# An antibody Fv against a bacterial lactonase family protein

## The starting interface

We began with an antibody Fv, made of VH and VL, set against a lactonase family protein from bacteria. Nothing here was measured: the structures and outcomes were all computed.

Target: MTISDADARPRAVLGYLPDGTTNLVFADAQGTSRAVVGVEPDGSTHALFSDRAGKIRTLVGVGADGVPSVSVLNENQGGGSPEAP

Starting design: VH: QVQLQQSGPELVRPGVSVKISCKGSGYDFQISNMHWVKQSHAESLEWIGVIKPINDETNYNQKFKDKATMTVDISSSTAYLELARLTSEDSAIYYCARSAYFSSVMLYWGQGTLVTVSS VL: DIVMTQTPKFLLVSAGDKVTITCKASQSIGKYITWYQQKPGQSPKLLIYYADKRFTGVPDRFTGSGYGTDFTFTISTVQAEDLAVYFCQQSYSSPATFGGGTKVEIK

Structure prediction before any mutation:
């Protein structure tokens, strides 16, 4: 399921990935993925947030064992954004 | 389809190094963890370590700290295991395996790469 | 390192039999145990994680239980395609360690 803006740019995508992950991806007007929430096939969860350059800066989640965790990354540590819509 | 496609078998002489590749597809490579596991033919699985592609953070089994080097290339969705100064004891099947970012459960495994060190 | 003692090493059973495999950890690992199946010529495949959770697509005949140091993996009604080596693995403490495996054969 895809939500688009007035220029038909994808802005939110609800998806099911081949690995069994269900996620919701939000993109900005430039097509950069900025926020993702997901549930992995082992039941672990994550939410991640990227800067305007697409570098992941914050990940929060709960592992399959129920343990919560937070990762905070600077602009030199984060990889590219998760696949944008 | 989730696929972890490993490089082909290696036959090498003692004392050299080998670098095994593992290309991931069908999942978000950069927010997953990649594990490496050694299987000696006689009923033995040993965890080598794990690498987080997003920041290259590694955690090695102490046993393999001087033997193995794990790296990733996010742009190609490929993880690498380099084994140094090979001996006959390094002959084994080496697997890559993927876990979720906040989990160590190895959800999907590569097909394995046979490394044979001829004496 | 946490030692995982897996028993038995070998089982020869008939189709329809119940298979029980145990792993004993050298110290408490809570519920941080995973069970894998490795069929001949294949890589390991995840069956059970967090002691008792079945992975997606794993048939109901596969179950796990336990807490602390004593863990059990069961195949309630074994089928011919269940011929494999089964491994337990702890993920409580680095390094992750595996049991020695149990070969299950069907006569």
């Amino acid at each position: 399921m895809t939500i688009s803006d007035a220029d038909a740019r994808p802005r939110a995508v609800l998806g099911y990935l081949p690995d069994g992950t269900t996620n919701l991806v939000f993109a900005d007007a430039q097509g950069t993925s900025r926020a993702v929430v997901g549930v992995e096939p082992d039941g672990s969860t994550h939410a991640l947030f990227s800067d305007r350059a697409g570098k992941i800066r914050t990940l929060v989640g709960v592992g399959a064992d129920g343990v919560p965790s937070v990762s905070v990354l600077n602009e030199n540590q984060g990889g590219g954004s998760p696949e944008a819509p | 389809q989730v696929q972890l496609q490993q490089s082909g078998p290696e036959l090498v002489r003692p004392g050299v190094s080998v670098k095994i590749s593992c290309k991931g597809s069908g999942y978000d490579f950069q927010i997953s963890n990649m594990h490496w596991v050694k299987q000696s033919h006689a009923e033995s699985l040993e965890w080598i370590g794990v690498i987080k592609p997003i920041n290259d953070e590694t955690n090695y089994n102490q046993k393999f700290k001087d033997k193995a080097t794990m790296t990733v290339d996010i742009s190609s969705s490929t993880a690498y295991l380099e084994l140094a100064r090979l001996t006959s004891e390094d002959s084994a099947i080496y697997y890559c395996a993927r876990s979720a970012y906040f989990s160590s459960v190895m959800l999907y495994w590569g097909q394995g790469t046979l490394v044979t060190v001829s004496s | 390192d946490i030692v995982m003692t897996q028993t038995p090493k070998f089982l020869l059973v008939s189709a329809g039999d119940k298979v029980t495999i145990t792993c004993k950890a050298s110290q408490s690992i809570g519920k941080y145990i995973t069970w894998y199946q490795q069929k001949p010529g294949q890589s390991p495949k995840l069956l059970i994680y967090y002691a008792d959770k079945r992975f997606t697509g794993v048939p109901d005949r596969f179950t796990g239980s336990g807490y602390g140091t004593d863990f059990t993996f069961t195949i309630s009604t074994v089928q011919a395609e269940d011929l494999a080596v089964y491994f337990c693995q702890q993920s409580y403490s680095s390094p992750a360690t595996f049991g020695g495996g149990t070969k299950v054969e069907i006569k």

Numbering runs sequentially along each chain rather than by an antibody convention.

VH covered the target's strands, with I31, Y101 and F102 gathered around target L59, and I54 against target I56 and L73. Beside this largely hydrophobic patch, VH R98 formed salt bridges with target D19 and E40. VL reached the acidic loops, with Y49 at target D42 and both Y32 and Y50 at target D65.

Each trial was built on the best design so far, the incumbent, and compared with it.

## The hydrophobic patch and the acidic loops

Trial 1 made VH I31H and VL Y50W. Versus the incumbent, this was predicted to bind far worse. VH I31 had rested on target H46, L48 and L59, and VL Y50 had hydrogen-bonded to the backbone of target D65. The variant had no reliable pose. Polar histidine may have suited the leucines poorly, or tryptophan may have been too bulky.

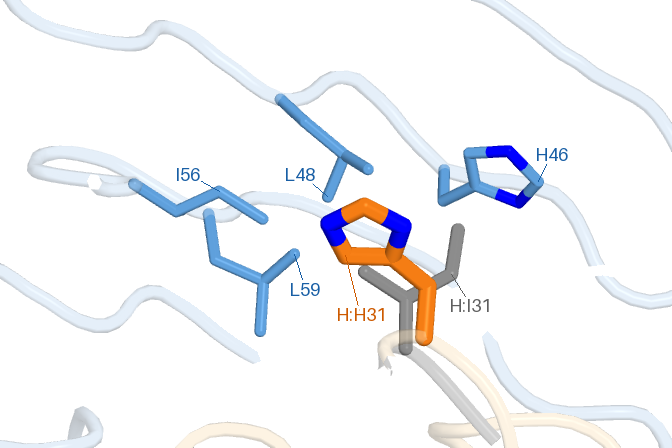
VH I31H beside target H46, L48, I56 and L59, with the old side chain gray, the new one orange and the target's residues blue. Throughout, dashed lines are the polar contacts of just the one model drawn; some don't hold up in repeat predictions, and the text doesn't count them.

Trial 2 paired VH I54R with VL Y49R, and the computed comparison came out far worse. VH I54 had lain against target I56 and L73, while VL Y49 had touched target A64 and bonded to the backbone of target D42. No trustworthy arrangement emerged. Putting a charge against aliphatic side chains was one plausible cost, and losing the tyrosine was another.

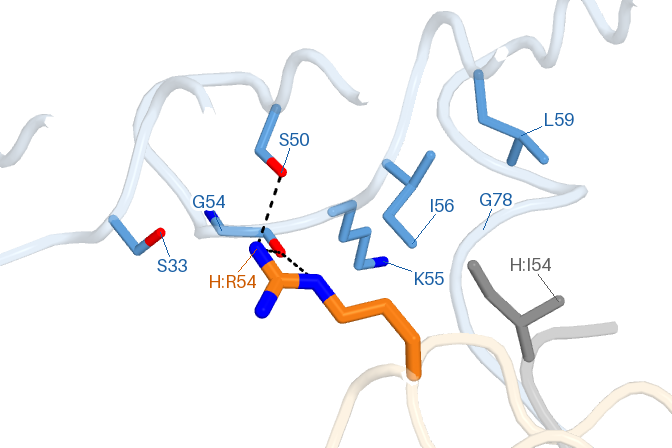
VH I54R with target residues including K55, I56 and L59.

In trial 3, the VH A100Y and VL Y49H variant was predicted to bind much less tightly. VH A100 had sat against target E40, where a large ring might not fit, and histidine lacked the reach of VL Y49 toward target D42. With the pose uncertain, both explanations remained guesses.

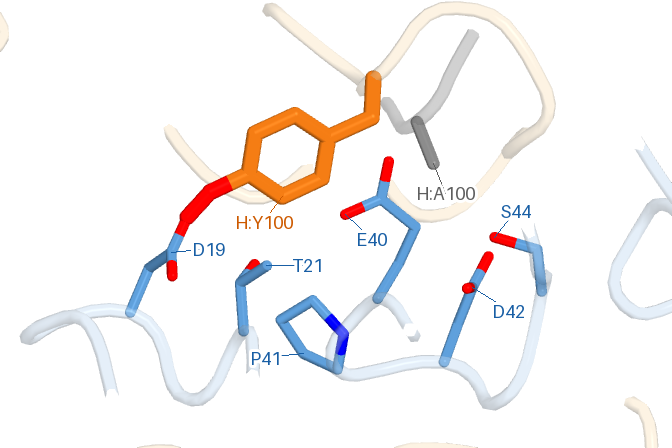
VH A100Y with target D19, E40, P41, D42 and S44.

## Along CDR-H3

Trial 4 brought VH Y101F and VH Y108R, with predicted binding on par with the incumbent. VH F101 stayed on target L59 but, lacking the hydroxyl, lost target S71. VH R108 gave up the tyrosine's contact with target D19 and found no lasting partner. Elsewhere, VH F102 left target H46, and VL K31 replaced VL Y50 in bonding to the target D65 backbone. The tyrosines' hydrogen bonds seemed dispensable, though gains may have masked losses. We kept the incumbent.

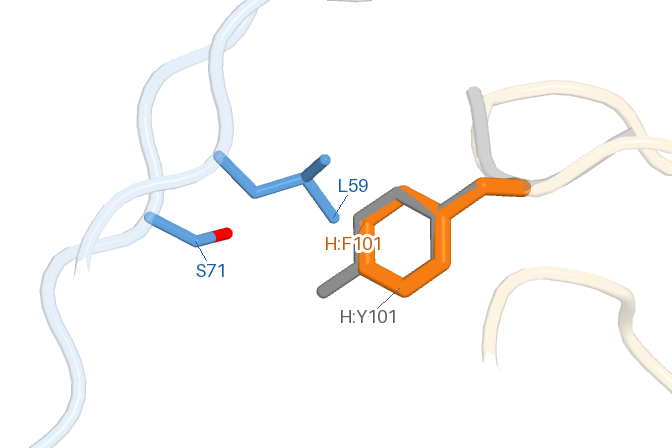
VH Y101F with target L59 and S71.

Trial 5 tried VH D28S and VH S103Q. Against the incumbent, the pair was expected to bind worse. VH D28 had touched target P82, and VH S103 had hydrogen-bonded to target D42. The variant could not be placed with confidence. Glutamine was perhaps too long for a bond that serine made at close range.

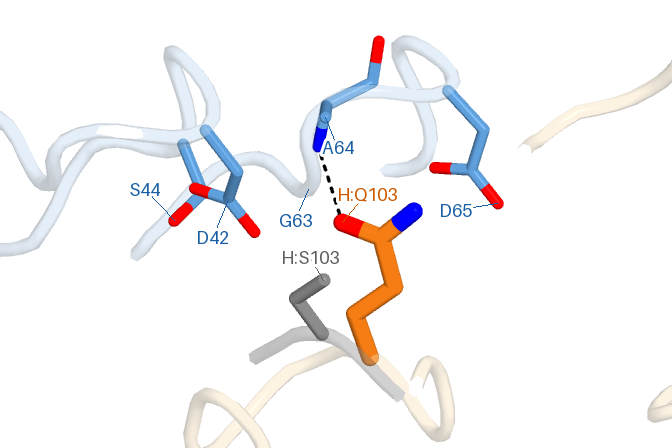
VH S103Q with target D42, S44, G63, A64 and D65.

## The CDR-H2 edge

Trial 6 combined VH I54V and VL T56S, and the prediction was far better. Valine kept the contacts with target I56 and L73. VL T56 had only grazed target P41, and serine made no persistent contact. The pose shifted: VH V2 reached target P18, and VL K31 took over the target D65 backbone bond from VL Y50. Smaller side chains may have let the Fv settle differently, but the contacts did not fully explain so large a gain. Both changes were carried forward.

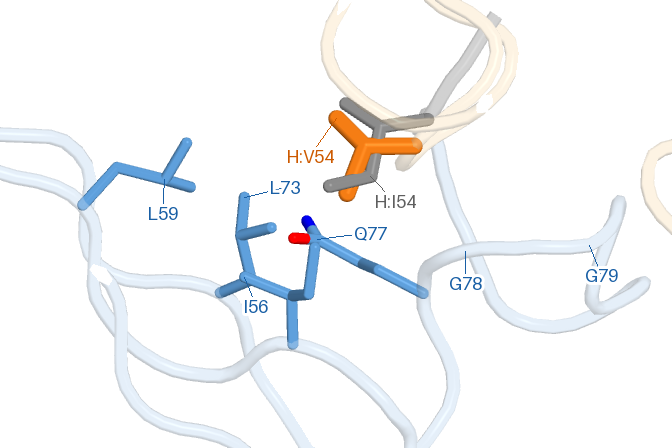
VH I54V with target I56, L59, L73 and Q77.

In trial 7, the VH N55F and VL F55L variant was modelled as binding much less tightly. VH N55 had touched target Q77, whereas phenylalanine spread across target I56, S71, L73 and G79. But VL L55 lost the old ring's contact with target P41, VH V54 left target L73, VH V2 left target P18, and VH L107 left target D42. The new packing apparently failed to repay those losses.

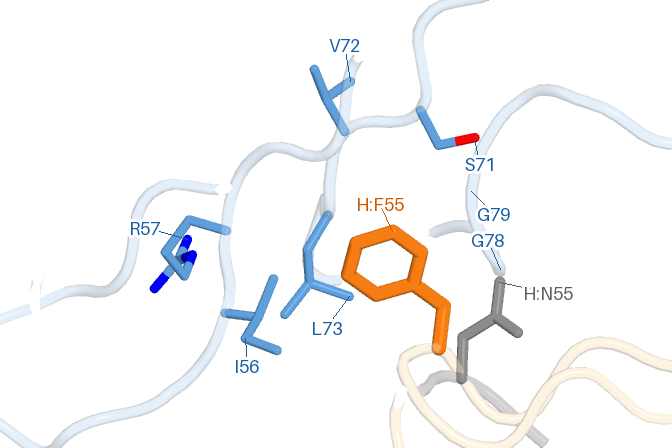
VH N55F with target I56, S71, L73 and G79.

Trial 8 made VH D56I and VH L107R, with binding predicted to be far looser. VH D56 had no regular partner, and VH L107 had leaned on target D42. Arginine might seem a natural match for that acid, yet no dependable pose resulted. It may have disrupted the packing, or crowded the positive charge of VH R98.

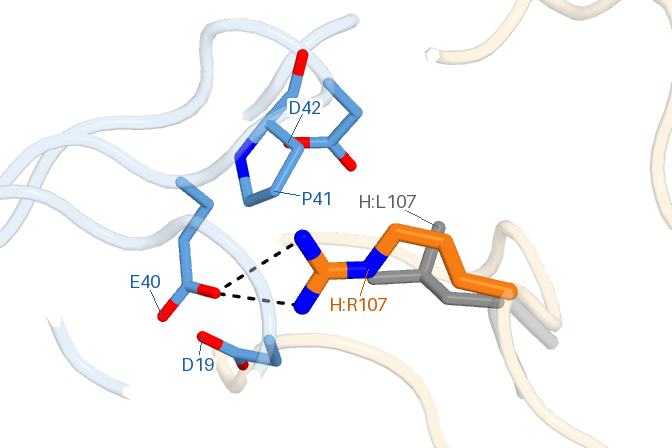
VH L107R with target D19, E40, P41 and D42.

## The aromatic pair of CDR-H3

Trial 9 introduced VH Y101D and VL Y50D. Versus the incumbent, predicted binding was far worse. The VH tyrosine had contacted target L59 and S71, and the VL tyrosine target A64 and D65. The new contacts could not be established. One carboxylate would have faced a leucine and the other a like charge, so either could have been costly.

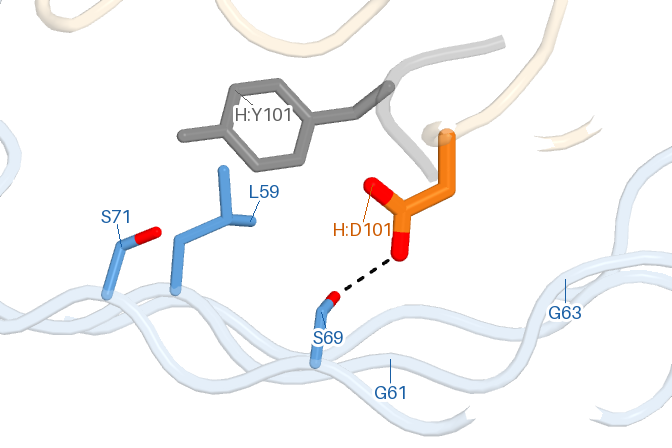
VH Y101D with target L59, G61, S69 and S71.

Trial 10 paired VH Y101L with VL Y49P, and the computed result was far worse. VH L101 kept target L59 and gained a hydrogen bond to target E40 through the backbone, but lost target S71. VL P49 abandoned target D42. As the pose moved, VH contacts with target P18, L73 and Q77 went too. Since VH F101 had been tolerated without target S71, I suspected the missing ring, or the proline in the VL framework.

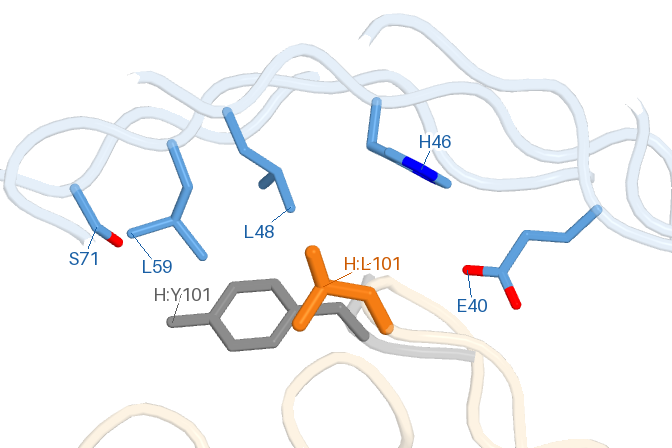
VH Y101L with target E40, H46, L48, L59 and S71.

In trial 11, the VH F102L and VH L107F variant was expected to bind much less tightly. VH F102 had lain across target H46, L59, V60, G61 and S69. Leucine kept only G61 and S69 of these, adding target V62. VH F107 held target D42 and added P41, while VH Y101 lost its packing on target S71. A glycine leaves the sheet's backbone exposed, and a flat ring probably covered it better than a branched chain.

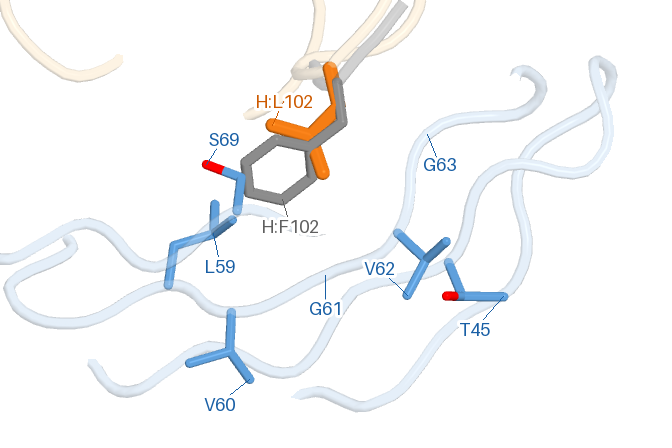
VH F102L with target L59, V60, G61, V62 and S69.

## CDR-H1 and CDR-L1

Trial 12 made VH Q30E and VL G30R, with binding predicted to be tighter. VH E30 rested on target I56 as glutamine had, neither residue at VL 30 held the target steadily, and VH N55 lost target Q77. These contacts did not explain the gain, although arginine might have offered longer-range attraction to the acidic target. Both changes joined the incumbent.

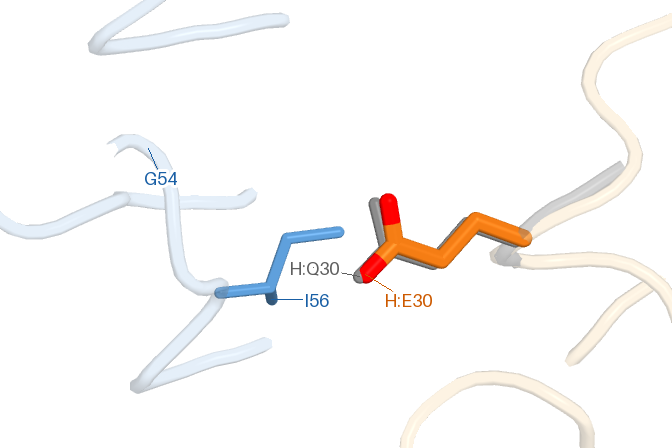
VH Q30E with target G54 and I56.

Trial 13 tried VL Y32H and VL Y50L. Compared with the incumbent, the pair was predicted to bind about equally well. VL H32 preserved the hydrogen bond to target D65, and VL L50 the packing on target A64 and D65, though VL K31 lost its bond to that loop's backbone. A donor at VL 32 and a moderately sized, uncharged residue at VL 50 seemed sufficient. The incumbent stayed.

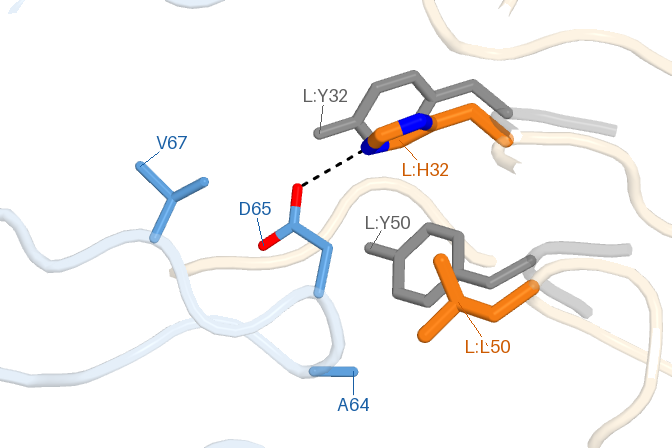
VL Y50L and VL Y32H with target A64, D65 and V67.

Trial 14 combined VH G26V and VL Y32W, and the prediction was far worse. VH G26 had made a backbone-to-backbone hydrogen bond with target D19. That bond vanished, VH Y27 left D19, and VH D28 came close to it, acid against acid. VL W32 still touched target D65, but both it and VL K31 lacked the former hydrogen bonds there. Valine may have distorted a turn that needed glycine, though damage at both loops left the cause open.

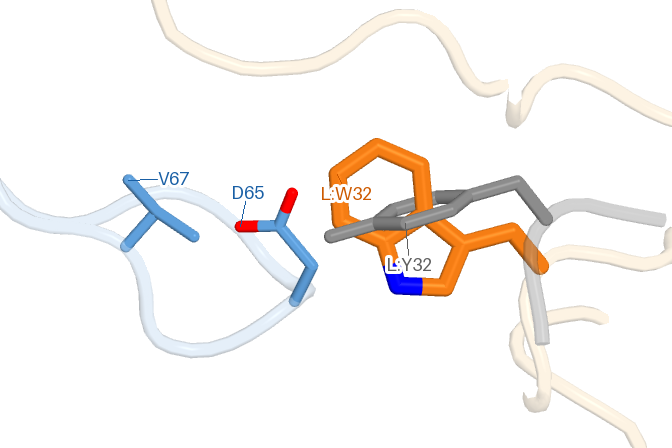
VL Y32W with target D65 and V67.

## CDR-H3 between loop and sheet

In trial 15, the VH A100T and VH V105P variant was predicted to bind more tightly. Alanine had simply touched target E40. Threonine kept that contact, packed on target D42, and hydrogen-bonded to both target D42 and S44. VH 105 had no stable contact before or after, but VH S103 gained a bond to the target A64 backbone. A small hydroxyl side chain seemed to suit this polar recess, where tyrosine may have been too large, and proline may have steadied the loop. We carried both forward.

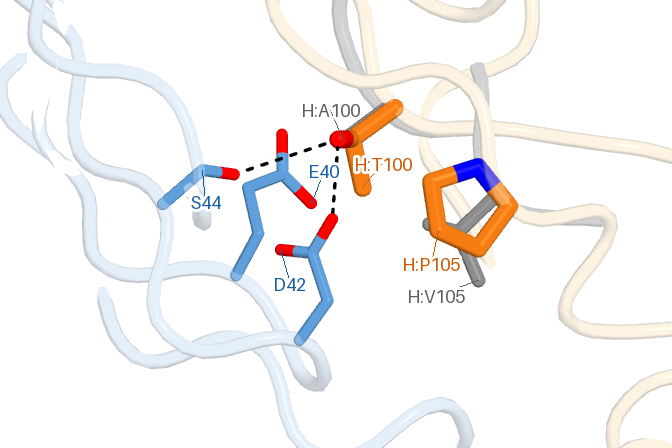
VH A100T and VH V105P with target E40, D42 and S44.

Trial 16 made VH F102Y and VH L107V, with computed binding far looser than the incumbent's. VH Y102 added hydrogen bonds to the backbone of target L59 and V60 but lost target H46. The shorter VH V107 no longer held target D42. VH T100 also lost its packing on target D42 and its bond to target S44, and VH V54 left target L73. Accommodating the hydroxyl may have displaced the loop, or valine may have left it unsupported.

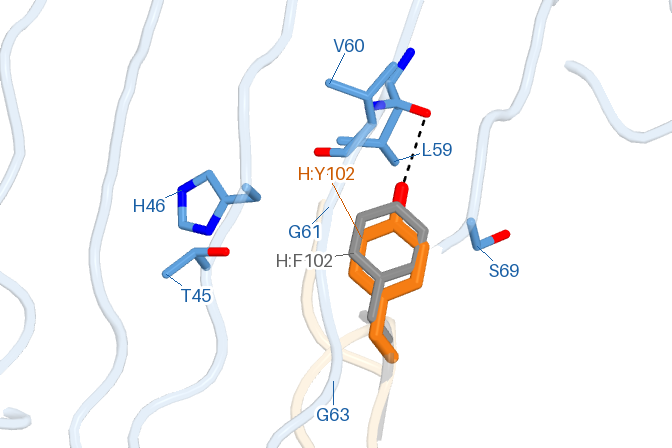
VH F102Y with target H46, L59, V60, G61 and S69.

## The final complex

The best design came from trial 15, carrying VH Q30E, I54V, A100T and V105P with VL G30R and T56S. It had a confidently modelled interface and was predicted to bind far better than the start.

Final design: VH: QVQLQQSGPELVRPGVSVKISCKGSGYDFEISNMHWVKQSHAESLEWIGVIKPVNDETNYNQKFKDKATMTVDISSSTAYLELARLTSEDSAIYYCARSTYFSSPMLYWGQGTLVTVSS VL: DIVMTQTPKFLLVSAGDKVTITCKASQSIRKYITWYQQKPGQSPKLLIYYADKRFSGVPDRFTGSGYGTDFTFTISTVQAEDLAVYFCQQSYSSPATFGGGTKVEIK

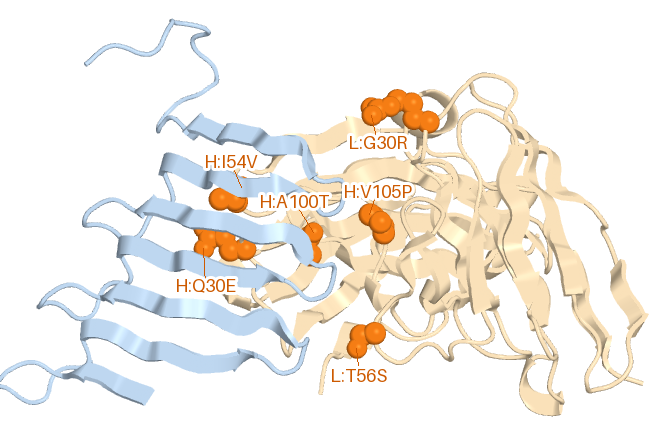
The whole final complex, with the target pale blue, the binder pale orange and side chains that differ from the start as orange spheres.

## What this target wants

Every change came with a partner, so these preferences are inferences. Over the target's sheet, the predictions favored nonpolar cover: isoleucine at VH 31, a compact valine at VH 54, an aromatic ring at VH 101 and phenylalanine at VH 102.

Around target D19, E40 and D42, they favored keeping VH G26 and the salt-bridging VH R98, with small hydroxyl side chains at VH 100 and 103. VH L107 and VL Y49 looked worth preserving, since every variant replacing either was predicted to bind far worse. At target D65, they favored a tyrosine or histidine donor at VL 32, with tyrosine or leucine at VL 50.

The predictions argued against charges on the hydrophobic patch, acids facing the acidic loops, large rings at VH 100, VL 32 or VL 50, and new contacts made at the expense of established ones.